# Shaping a minibinder against a BrnT family toxin

The surface in play on this BrnT family toxin runs from a helix near its C-terminus, across a patch of aromatic side chains, to a loop and strands bearing charged residues. A 93-residue minibinder covers it with two helices and the loop that follows them.

Target: MKIKGIYWDDGNISHCQKHGVSIAEIEYVLHRVEFRIPDPFPNEPRYRTAGETAEGRYVFIVYMEYTKDDEMYLRPISTRYMHRKEIKKYEQFKKTMDKSTN

Starting binder: GESELEEILEELISNKNFDNDAKQTIKNIGGQLMFRDEDFEKPKPKEVIKLLEKLIKLIDKVLSKGKLSKKDLKENKELKKKVEKEIEEYKNQ

Predicted structure:
């Protein structure tokens, strides 16, 4: 789905970068979300996605979706780089899902 | 098992009878079934069954359109049977 924007505030901007993933990396991946997984959390719906940055690094992003004036926005909550075993699983998943391009 | 789920997902995602909205749903379900990070637990059998039942609903919608070729009709019915077999296997865990 095409999103209108990514929401940054004092509550998320430092936390989302504390493991070294940059704002630019987060925004690149969140504008190209291909799938989402529910991320269980009390009292709020969160989702998890994963992707590859423009520089070829692999990230997980936890975020919330919200609609304002019929536009979709994403609010990142936390991010980190994938570990080696996770990268292998991500690449296998992408290989399976890329068969849909035809 | 996981190998059967992978085969089912490949057949679903490459199936031309699903529109873009259905394919997005298949990708989201595929992520929940196949992609696990170190912090995310493998889905429990009951959760897998619920996800597979959503796939059955997508296949049923395709079958209900009534405009499939004989080949497509046969292929989608066989795919539905594969998903049903996996549901039964997870029920027996």
């Amino acid at each position: 789905m095409k999103i209108k924007g990514i929401y940054w505030d004092d509550g998320n901007i430092s936390h989302c970068q504390k493991h070294g993933v940059s704002i630019a990396e987060i925004e690149y991946v969140l504008h190209r979300v291909e799938f989402r997984i529910p991320d269980p959390f009390p009292n709020e719906p969160r989702y998890r996605t994963a992707g590859e940055t423009a520089e070829g690094r692999y990230v997980f992003i936890v975020y919330m979706e919200y609609t304002k004036d019929d536009e979709m926005y994403l609010r990142p909550i936390s991010t980190r780089y994938m570990h080696r075993k996770e990268i292998k699983k991500y690449e296998q998943f992408k290989k399976t899902m890329d068969k849909s391009t035809n | 098992g996981e190998s059967e789920l992978e085969e089912i997902l490949e057949e679903l995602i490459s199936n031309k009878n699903f529109d873009n909205d259905a394919k997005q749903t298949i990708k989201n379900i595929g992520g929940q079934l196949m992609f696990r990070d170190e912090d995310f637990e493998k889905p429990k059998p009951k959760e897998v069954i619920k996800l597979l039942e959503k796939l059955i609903k997508l296949i049923d919608k395709v079958l209900s359109k009534g405009k499939l070729s004989k080949k497509d009709l046969k292929e989608n019915k066989e795919l539905k049977k594969k998903v049903e077999k996996e549901i039964e296997e997870y029920k027996n865990q």

Every structure and binding outcome here comes from computation, with nothing measured. In each round, a script makes substitutions in the parent, the best design so far.

## The target's helix and aromatic patch

Q: Binder E10 forms a salt bridge with target K99, and binder K27 rests on target M97. What happens with E10->K and K27->E?

A: Computed binding hardly moves, and the parent stays. K10 only grazes target T96, while E27 keeps the M97 contact and pairs with K99. One salt bridge probably stands in for the other.

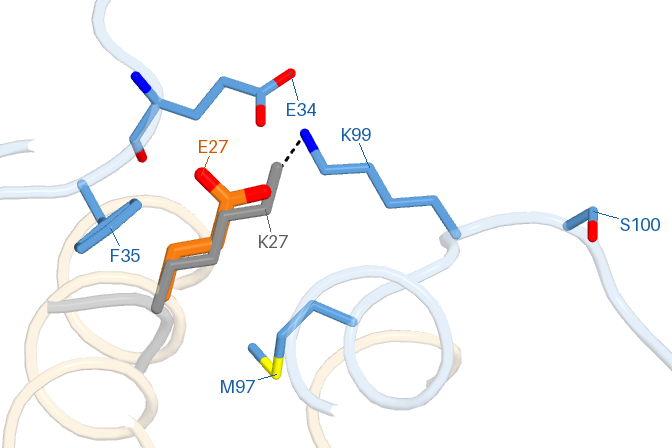
K27->E near target M97 and K99, with the old side chain gray, the new one orange and target residues blue. These views use one predicted model apiece and draw its polar contacts as dashes; only those that persist from model to model count as bonds in the text.

Q: Binder I13 lies against target M97, K99 and S100, and binder E38 hydrogen bonds to target H83 and E86. How do I13->V and E38->R fare?

A: They are predicted to be tolerated, without displacing the parent. V13 still reaches M97 and S100. R38 pairs with target D39 but approaches the positive target R48, so gains and losses may cancel.

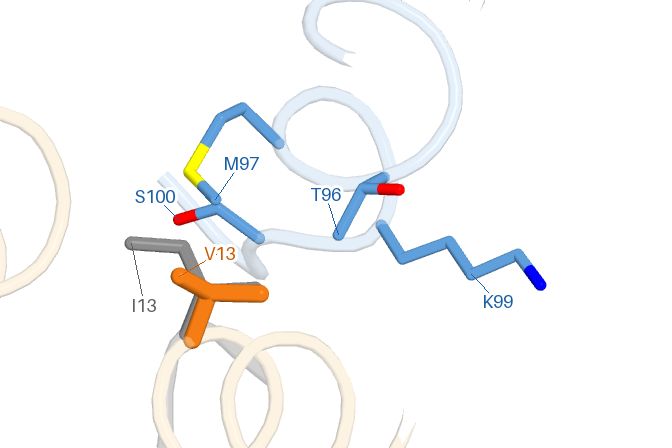
I13->V beside target T96, M97, K99 and S100.

Q: Binder Q32 touches target I37 and P38, while binder F35 nestles among target F35, A50, F60, M82, K89 and Y90. What about Q32->M with F35->D?

A: Computed binding goes down sharply, and the binder cannot be placed reliably. Burying a charge in a largely hydrophobic pocket is the likely cost, though Q32->M may contribute.

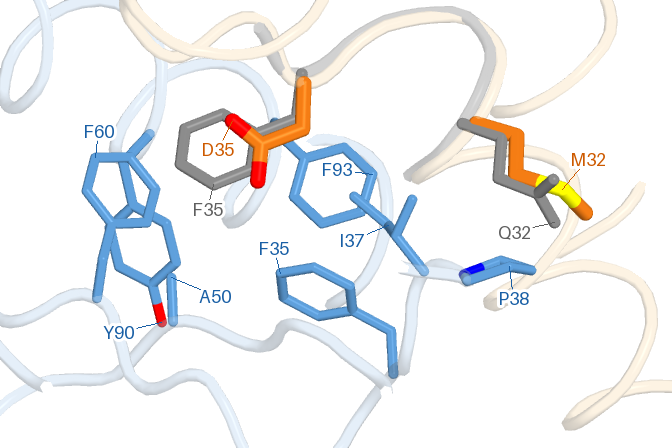
F35->D and Q32->M among target F35, I37, P38, F60 and Y90.

Q: Binder E6 skims target Q92 and T96. What comes of E6->L together with I13->T, beside target M97, K99 and S100?

A: The variant ties with the parent, which is kept. L6 leans on Q92, and T13 retains only M97. Position 13 seems to accept a smaller branched side chain.

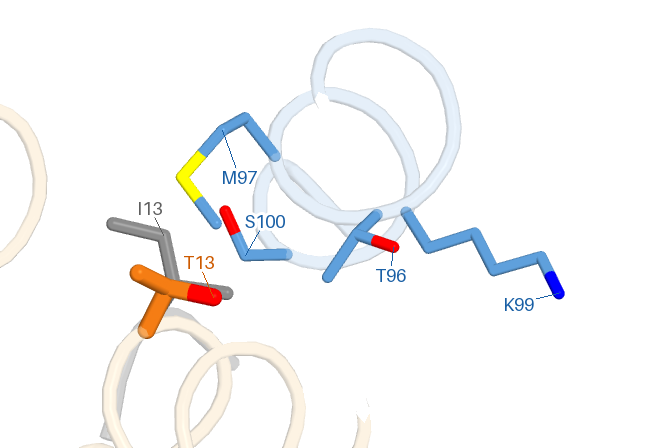
I13->T near target T96, M97, K99 and S100.

Q: Binder M34 only brushes target F93 and T96, and binder E38 sits by target H83 and E86. What do M34->Y and E38->Q do?

A: Computed binding goes up, and this becomes the parent. Y34 lies against Q92 and F93 and hydrogen bonds to T96, while Q38 has no lasting contact. The ring may cover the helix better, and losing a negative charge near E86 may also help.

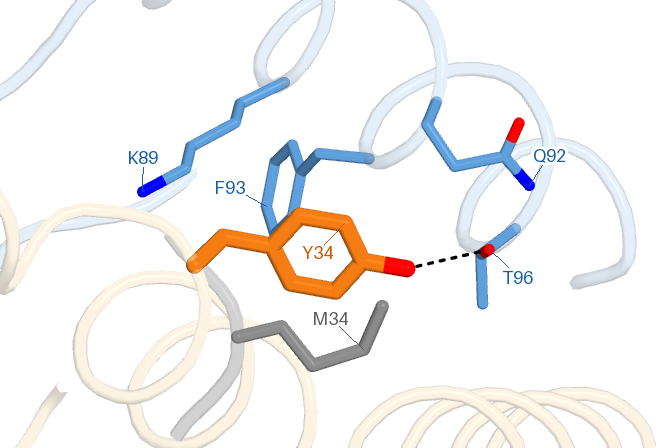
M34->Y alongside target K89, Q92, F93 and T96.

Q: Binder Y34 and F35 now both meet target F93, Q32 meets target I37 and P38, and L58 is off the interface. What follows from Q32->M, Y34->E, F35->D and L58->V?

A: The design is predicted to bind far worse, with no dependable placement. Swapping neighboring rings for acids probably strips out the hydrophobic center of the interface.

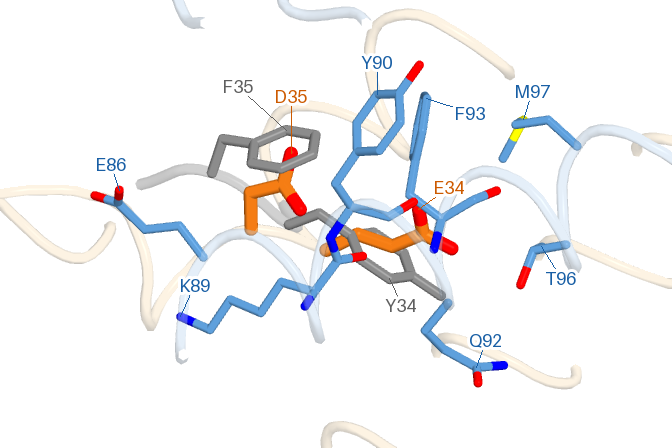
F35->D and Y34->E, overlaid on the parent's pose, near target K89, Y90 and F93.

## The binder's first two helices

Q: Binder I13 touches target M97 and S100, and binder N28 hydrogen bonds to the backbone of target R36. What is the effect of I13->P and N28->D?

A: The pair is predicted to be very damaging. P13 still meets M97 and D28 keeps the backbone bond, so those contacts explain little. Proline lacks the amide hydrogen a helix uses and may strain the first helix.

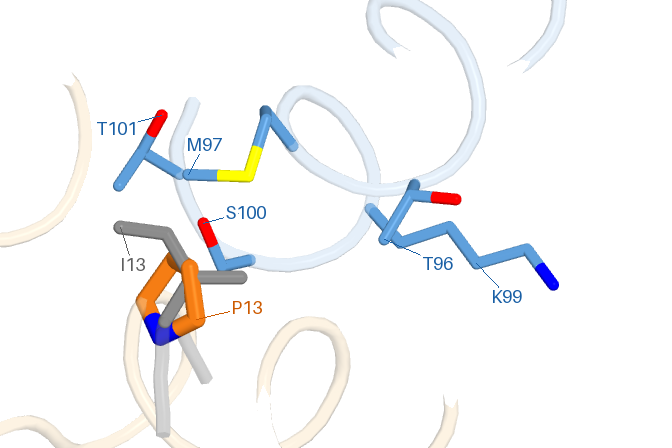
I13->P next to target M97, K99, S100 and T101.

Q: Binder N15 grazes target T101, and binder K27 rests on target M97. How about N15->Q and K27->P?

A: By the score, this is far inferior. Q15 makes no regular contact, P27 only skims its surroundings, and binder Q24 loses its bond to the backbone of target E34. Proline plausibly distorts the second helix.

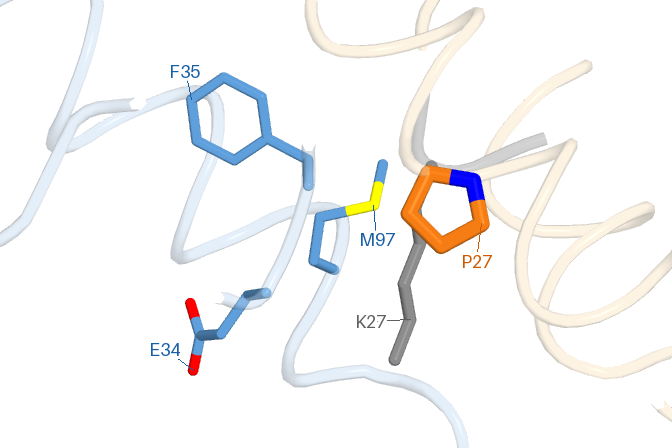
K27->P facing target E34, F35 and M97.

Q: Binder G31 lies just short of target F35, I37 and F93, K27 meets target M97, and L52 and I56 are away from the target. What do K27->R, G31->A, L52->Y and I56->V bring?

A: The set is predicted to be advantageous and is carried forward. A31 fits against all of those hydrophobic neighbors, and R27 adds a hydrogen bond to the backbone of target E34. Y52 and V56 stay off the interface. Alanine may fill a gap while steadying the helix, but its share cannot be isolated.

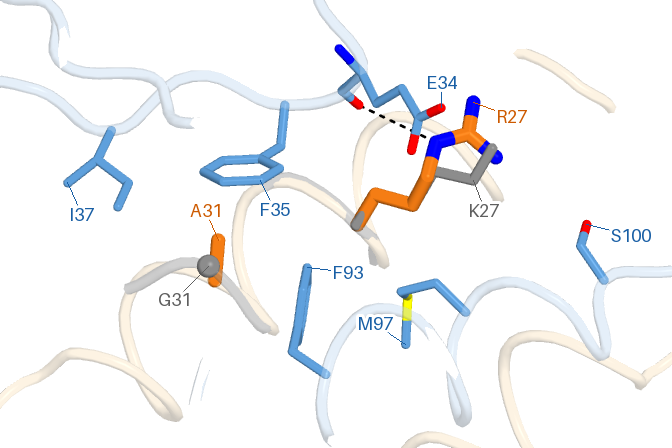
K27->R and G31->A against target E34, F35, I37, F93 and M97.

Q: Binder L9 leans on target M97, and binder S14 brushes target K99. Where do L9->P and S14->T lead?

A: Computed binding drops steeply. T14 settles against K99, but P9 lets go of M97. The loss of a hydrophobic contact and a disrupted helix are both plausible causes.

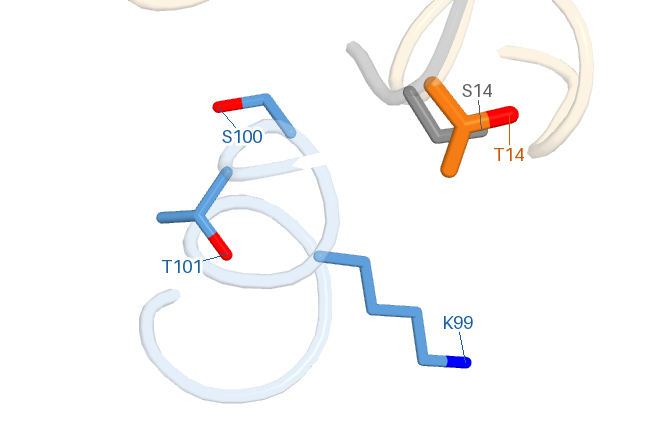
S14->T near target K99, S100 and T101.

## The binder's loop and the flanking contacts

Q: Binder R27 contacts target E34 and M97, while binder D39 forms salt bridges with target R48 and R80. What happens with R27->G and D39->I?

A: The variant is predicted to bind much worse. G27 scarcely reaches M97, and I39 trades its salt bridges for contact with target F60. The arginines probably miss their acidic partner, and glycine may also loosen the helix.

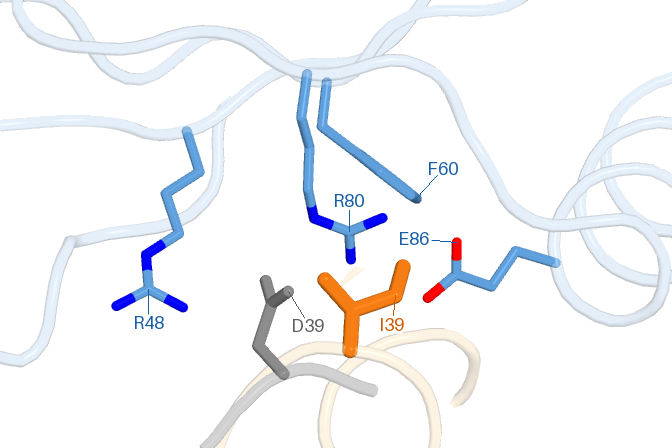
D39->I among target R48, F60, R80 and E86.

Q: Binder I13 and K23 lie near target S100, Q38 touches target F60 and E86, and D39 pairs with target R48 and R80. What about I13->L, K23->H, Q38->N and D39->E?

A: Together they are predicted to be highly damaging. L13 keeps M97 and S100, but H23 and N38 are out of touch with the target. E39 holds R80 and bonds to target H83 while losing R48. Side-chain length may matter in this loop, though several small losses could be adding up.

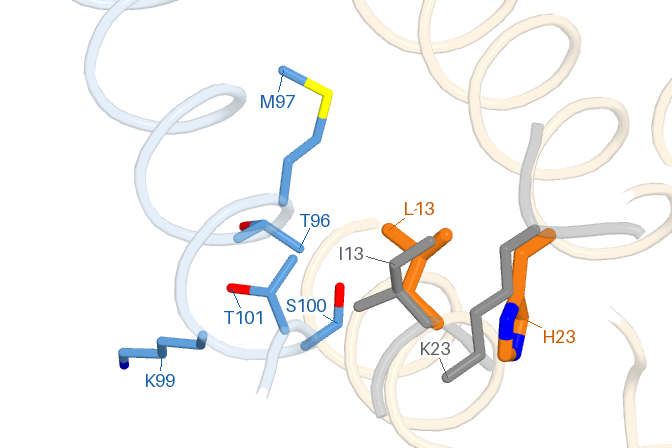
I13->L and K23->H near target M97, K99, S100 and T101.

Q: Neither binder F40 nor I59 holds a contact with the target in the parent. What do F40->R and I59->V change?

A: This design is superior by the score and becomes the parent. R40 forms a salt bridge with target D39 and lies along target R48, despite their shared charge. V59 remains off the interface, so the new ion pair is the likelier explanation.

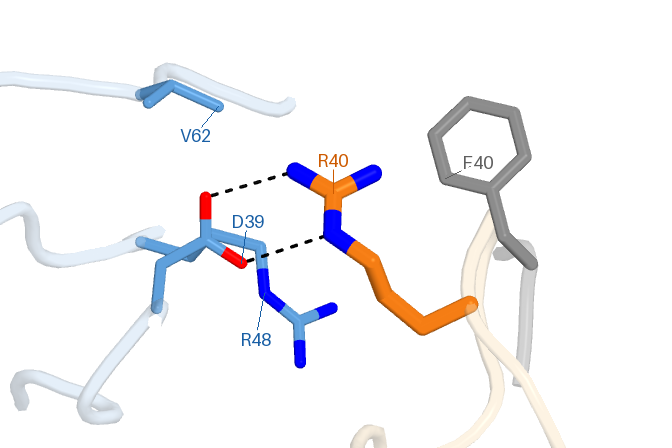
F40->R with target D39, R48 and V62.

Q: Binder E6 hydrogen bonds to target Q92, E10 touches target K99, and K16 and N20 are free. How do E6->R, E10->L, K16->R and N20->V do?

A: Computed binding is essentially unchanged, so the parent stands. L10 meets target T96 and K99, while the other new side chains only graze the target. This edge of the interface appears permissive.

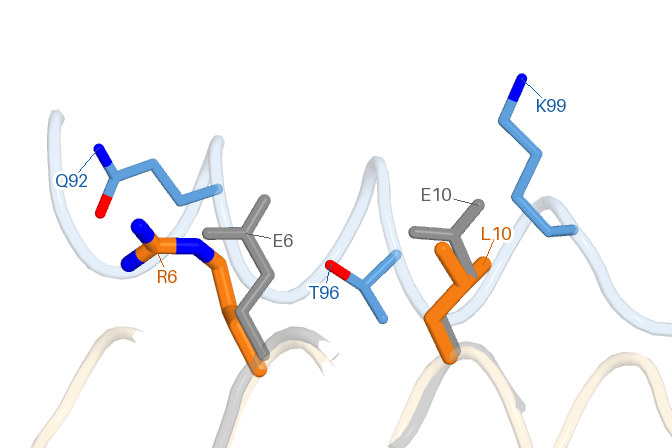
E10->L and E6->R along target Q92, T96 and K99.

## The second helix and the target's pocket

Q: Binder F35 fills the aromatic pocket, R36 makes a backbone hydrogen bond with target R48, and I13 and R27 touch target M97. What results from I13->V, R27->I, F35->W and R36->E?

A: Computed binding goes down a long way. V13 and I27 keep M97, W35 extends to target A50 and M82, and E36 meets target K89. Several backbone bonds with R48 and K89 disappear, perhaps because the larger ring shifts the helix. I13->V, tolerated earlier, is the least likely cause.

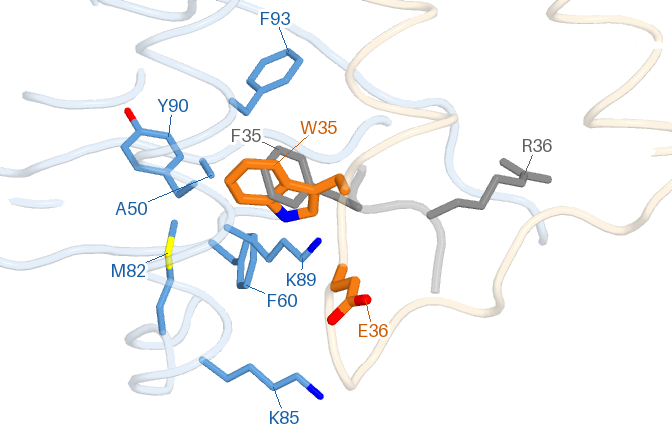
F35->W and R36->E among target A50, F60, M82, K89, Y90 and F93.

Q: Binder E6 bonds to target Q92, and F35 is surrounded by target residues including F60, Y90 and F93. What about E6->D with F35->N?

A: The result is far inferior by the score, and its position on the target is uncertain. Position 6 has accepted quite different residues, so suspicion falls on N35. Even without a charge, a small polar group seems a poor substitute for the ring.

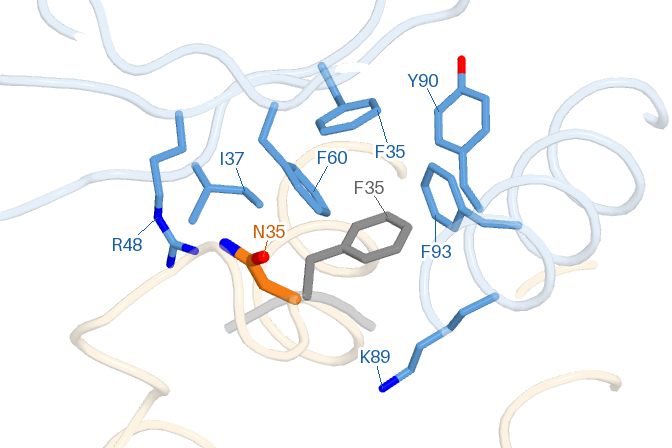
F35->N, overlaid on the parent's pose, among target F35, I37, F60, Y90 and F93.

Q: Binder N15 and K16 have no regular partners, while Y34 and F35 both contact target K89 and F93. What happens with N15->K, K16->A, Y34->Q and F35->Q?

A: They are predicted to be severely damaging, and no trustworthy complex emerges. Flexible, polar glutamines probably cannot replace the flat hydrophobic faces of the rings.

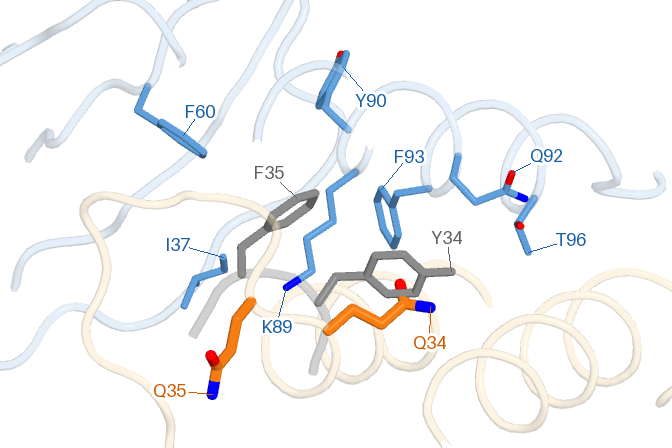
F35->Q and Y34->Q, overlaid on the parent's pose, near target F60, K89, Y90 and F93.

Q: Binder I13 meets target M97, K99 and S100, K16 is free, K23 skims target S100 and T101, and Q32 touches target I37 and P38. How do I13->L, K16->L, K23->N and Q32->I fare?

A: The design is predicted to bind far worse and has no reliable placement, leaving the cause unclear. Every variant carrying I13->L or replacing Q32 has fallen sharply, but always alongside other substitutions.

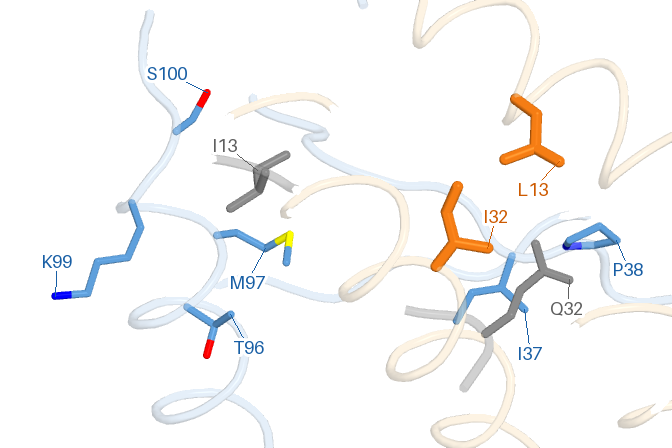
I13->L and Q32->I, overlaid on the parent's pose, near target I37, P38, M97 and S100.

Q: Binder R27 touches target M97, Y34 touches target K89 and F93, and N28 and R36 hydrogen bond to target R36 and R48, respectively. What do R27->M, N28->L, Y34->W and R36->H do?

A: Computed binding plunges, and the arrangement of the complex is again uncertain. Leucine cannot make the side-chain hydrogen bond of N28, and tryptophan may crowd the target's helix, but neither idea is tested alone.

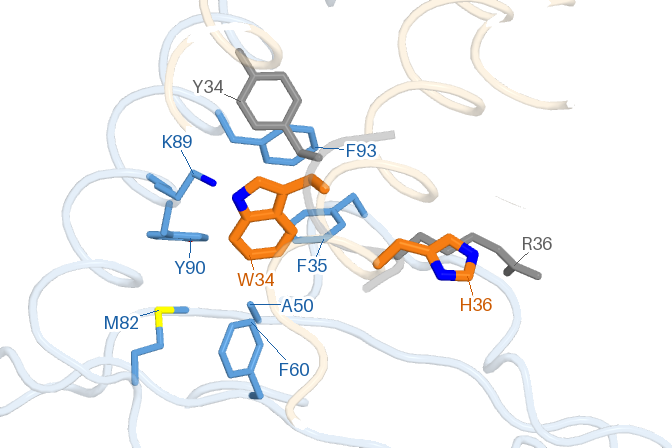
Y34->W and R36->H with target F60, M82, K89, Y90 and F93.

## What this target wants

The best design is the parent established by F40->R and I59->V. It also carries K27->R, G31->A, M34->Y, E38->Q, L52->Y and I56->V. It is predicted to bind far better than the start, with a confidently modelled interface.

Final binder: GESELEEILEELISNKNFDNDAKQTIRNIGAQLYFRDQDREKPKPKEVIKLYEKLVKLVDKVLSKGKLSKKDLKENKELKKKVEKEIEEYKNQ

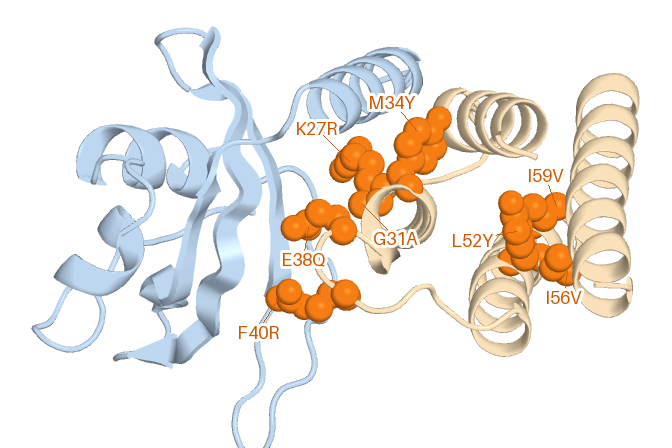
The whole final complex, with the target pale blue, the binder pale orange and side chains that differ from the start as orange spheres.

The predictions favor a hydrophobic center on the binder's second helix: phenylalanine at 35 in the pocket lined by target F35, I37, F60, Y90 and F93, flanked by a small alanine at 31 and tyrosine at 34. Binder Q24 and N28 hydrogen bond to the backbone of the target's loop, and Q32 rests on target I37 and P38. Target M97 is covered by binder L9, a branched residue such as isoleucine at 13, and a long side chain such as arginine at 27.

In the binder's loop, the predictions favor neutral glutamine at 38, aspartate at 39 facing target R80, and arginine at 40 facing target D39. Binder positions 6 and 10 leave room for variation.

They argue against proline in the contacting helices, polar or charged replacements for the binder's rings at 34 and 35, and enlarging either ring to tryptophan. Since substitutions always came in groups, each preference for a single position remains an inference.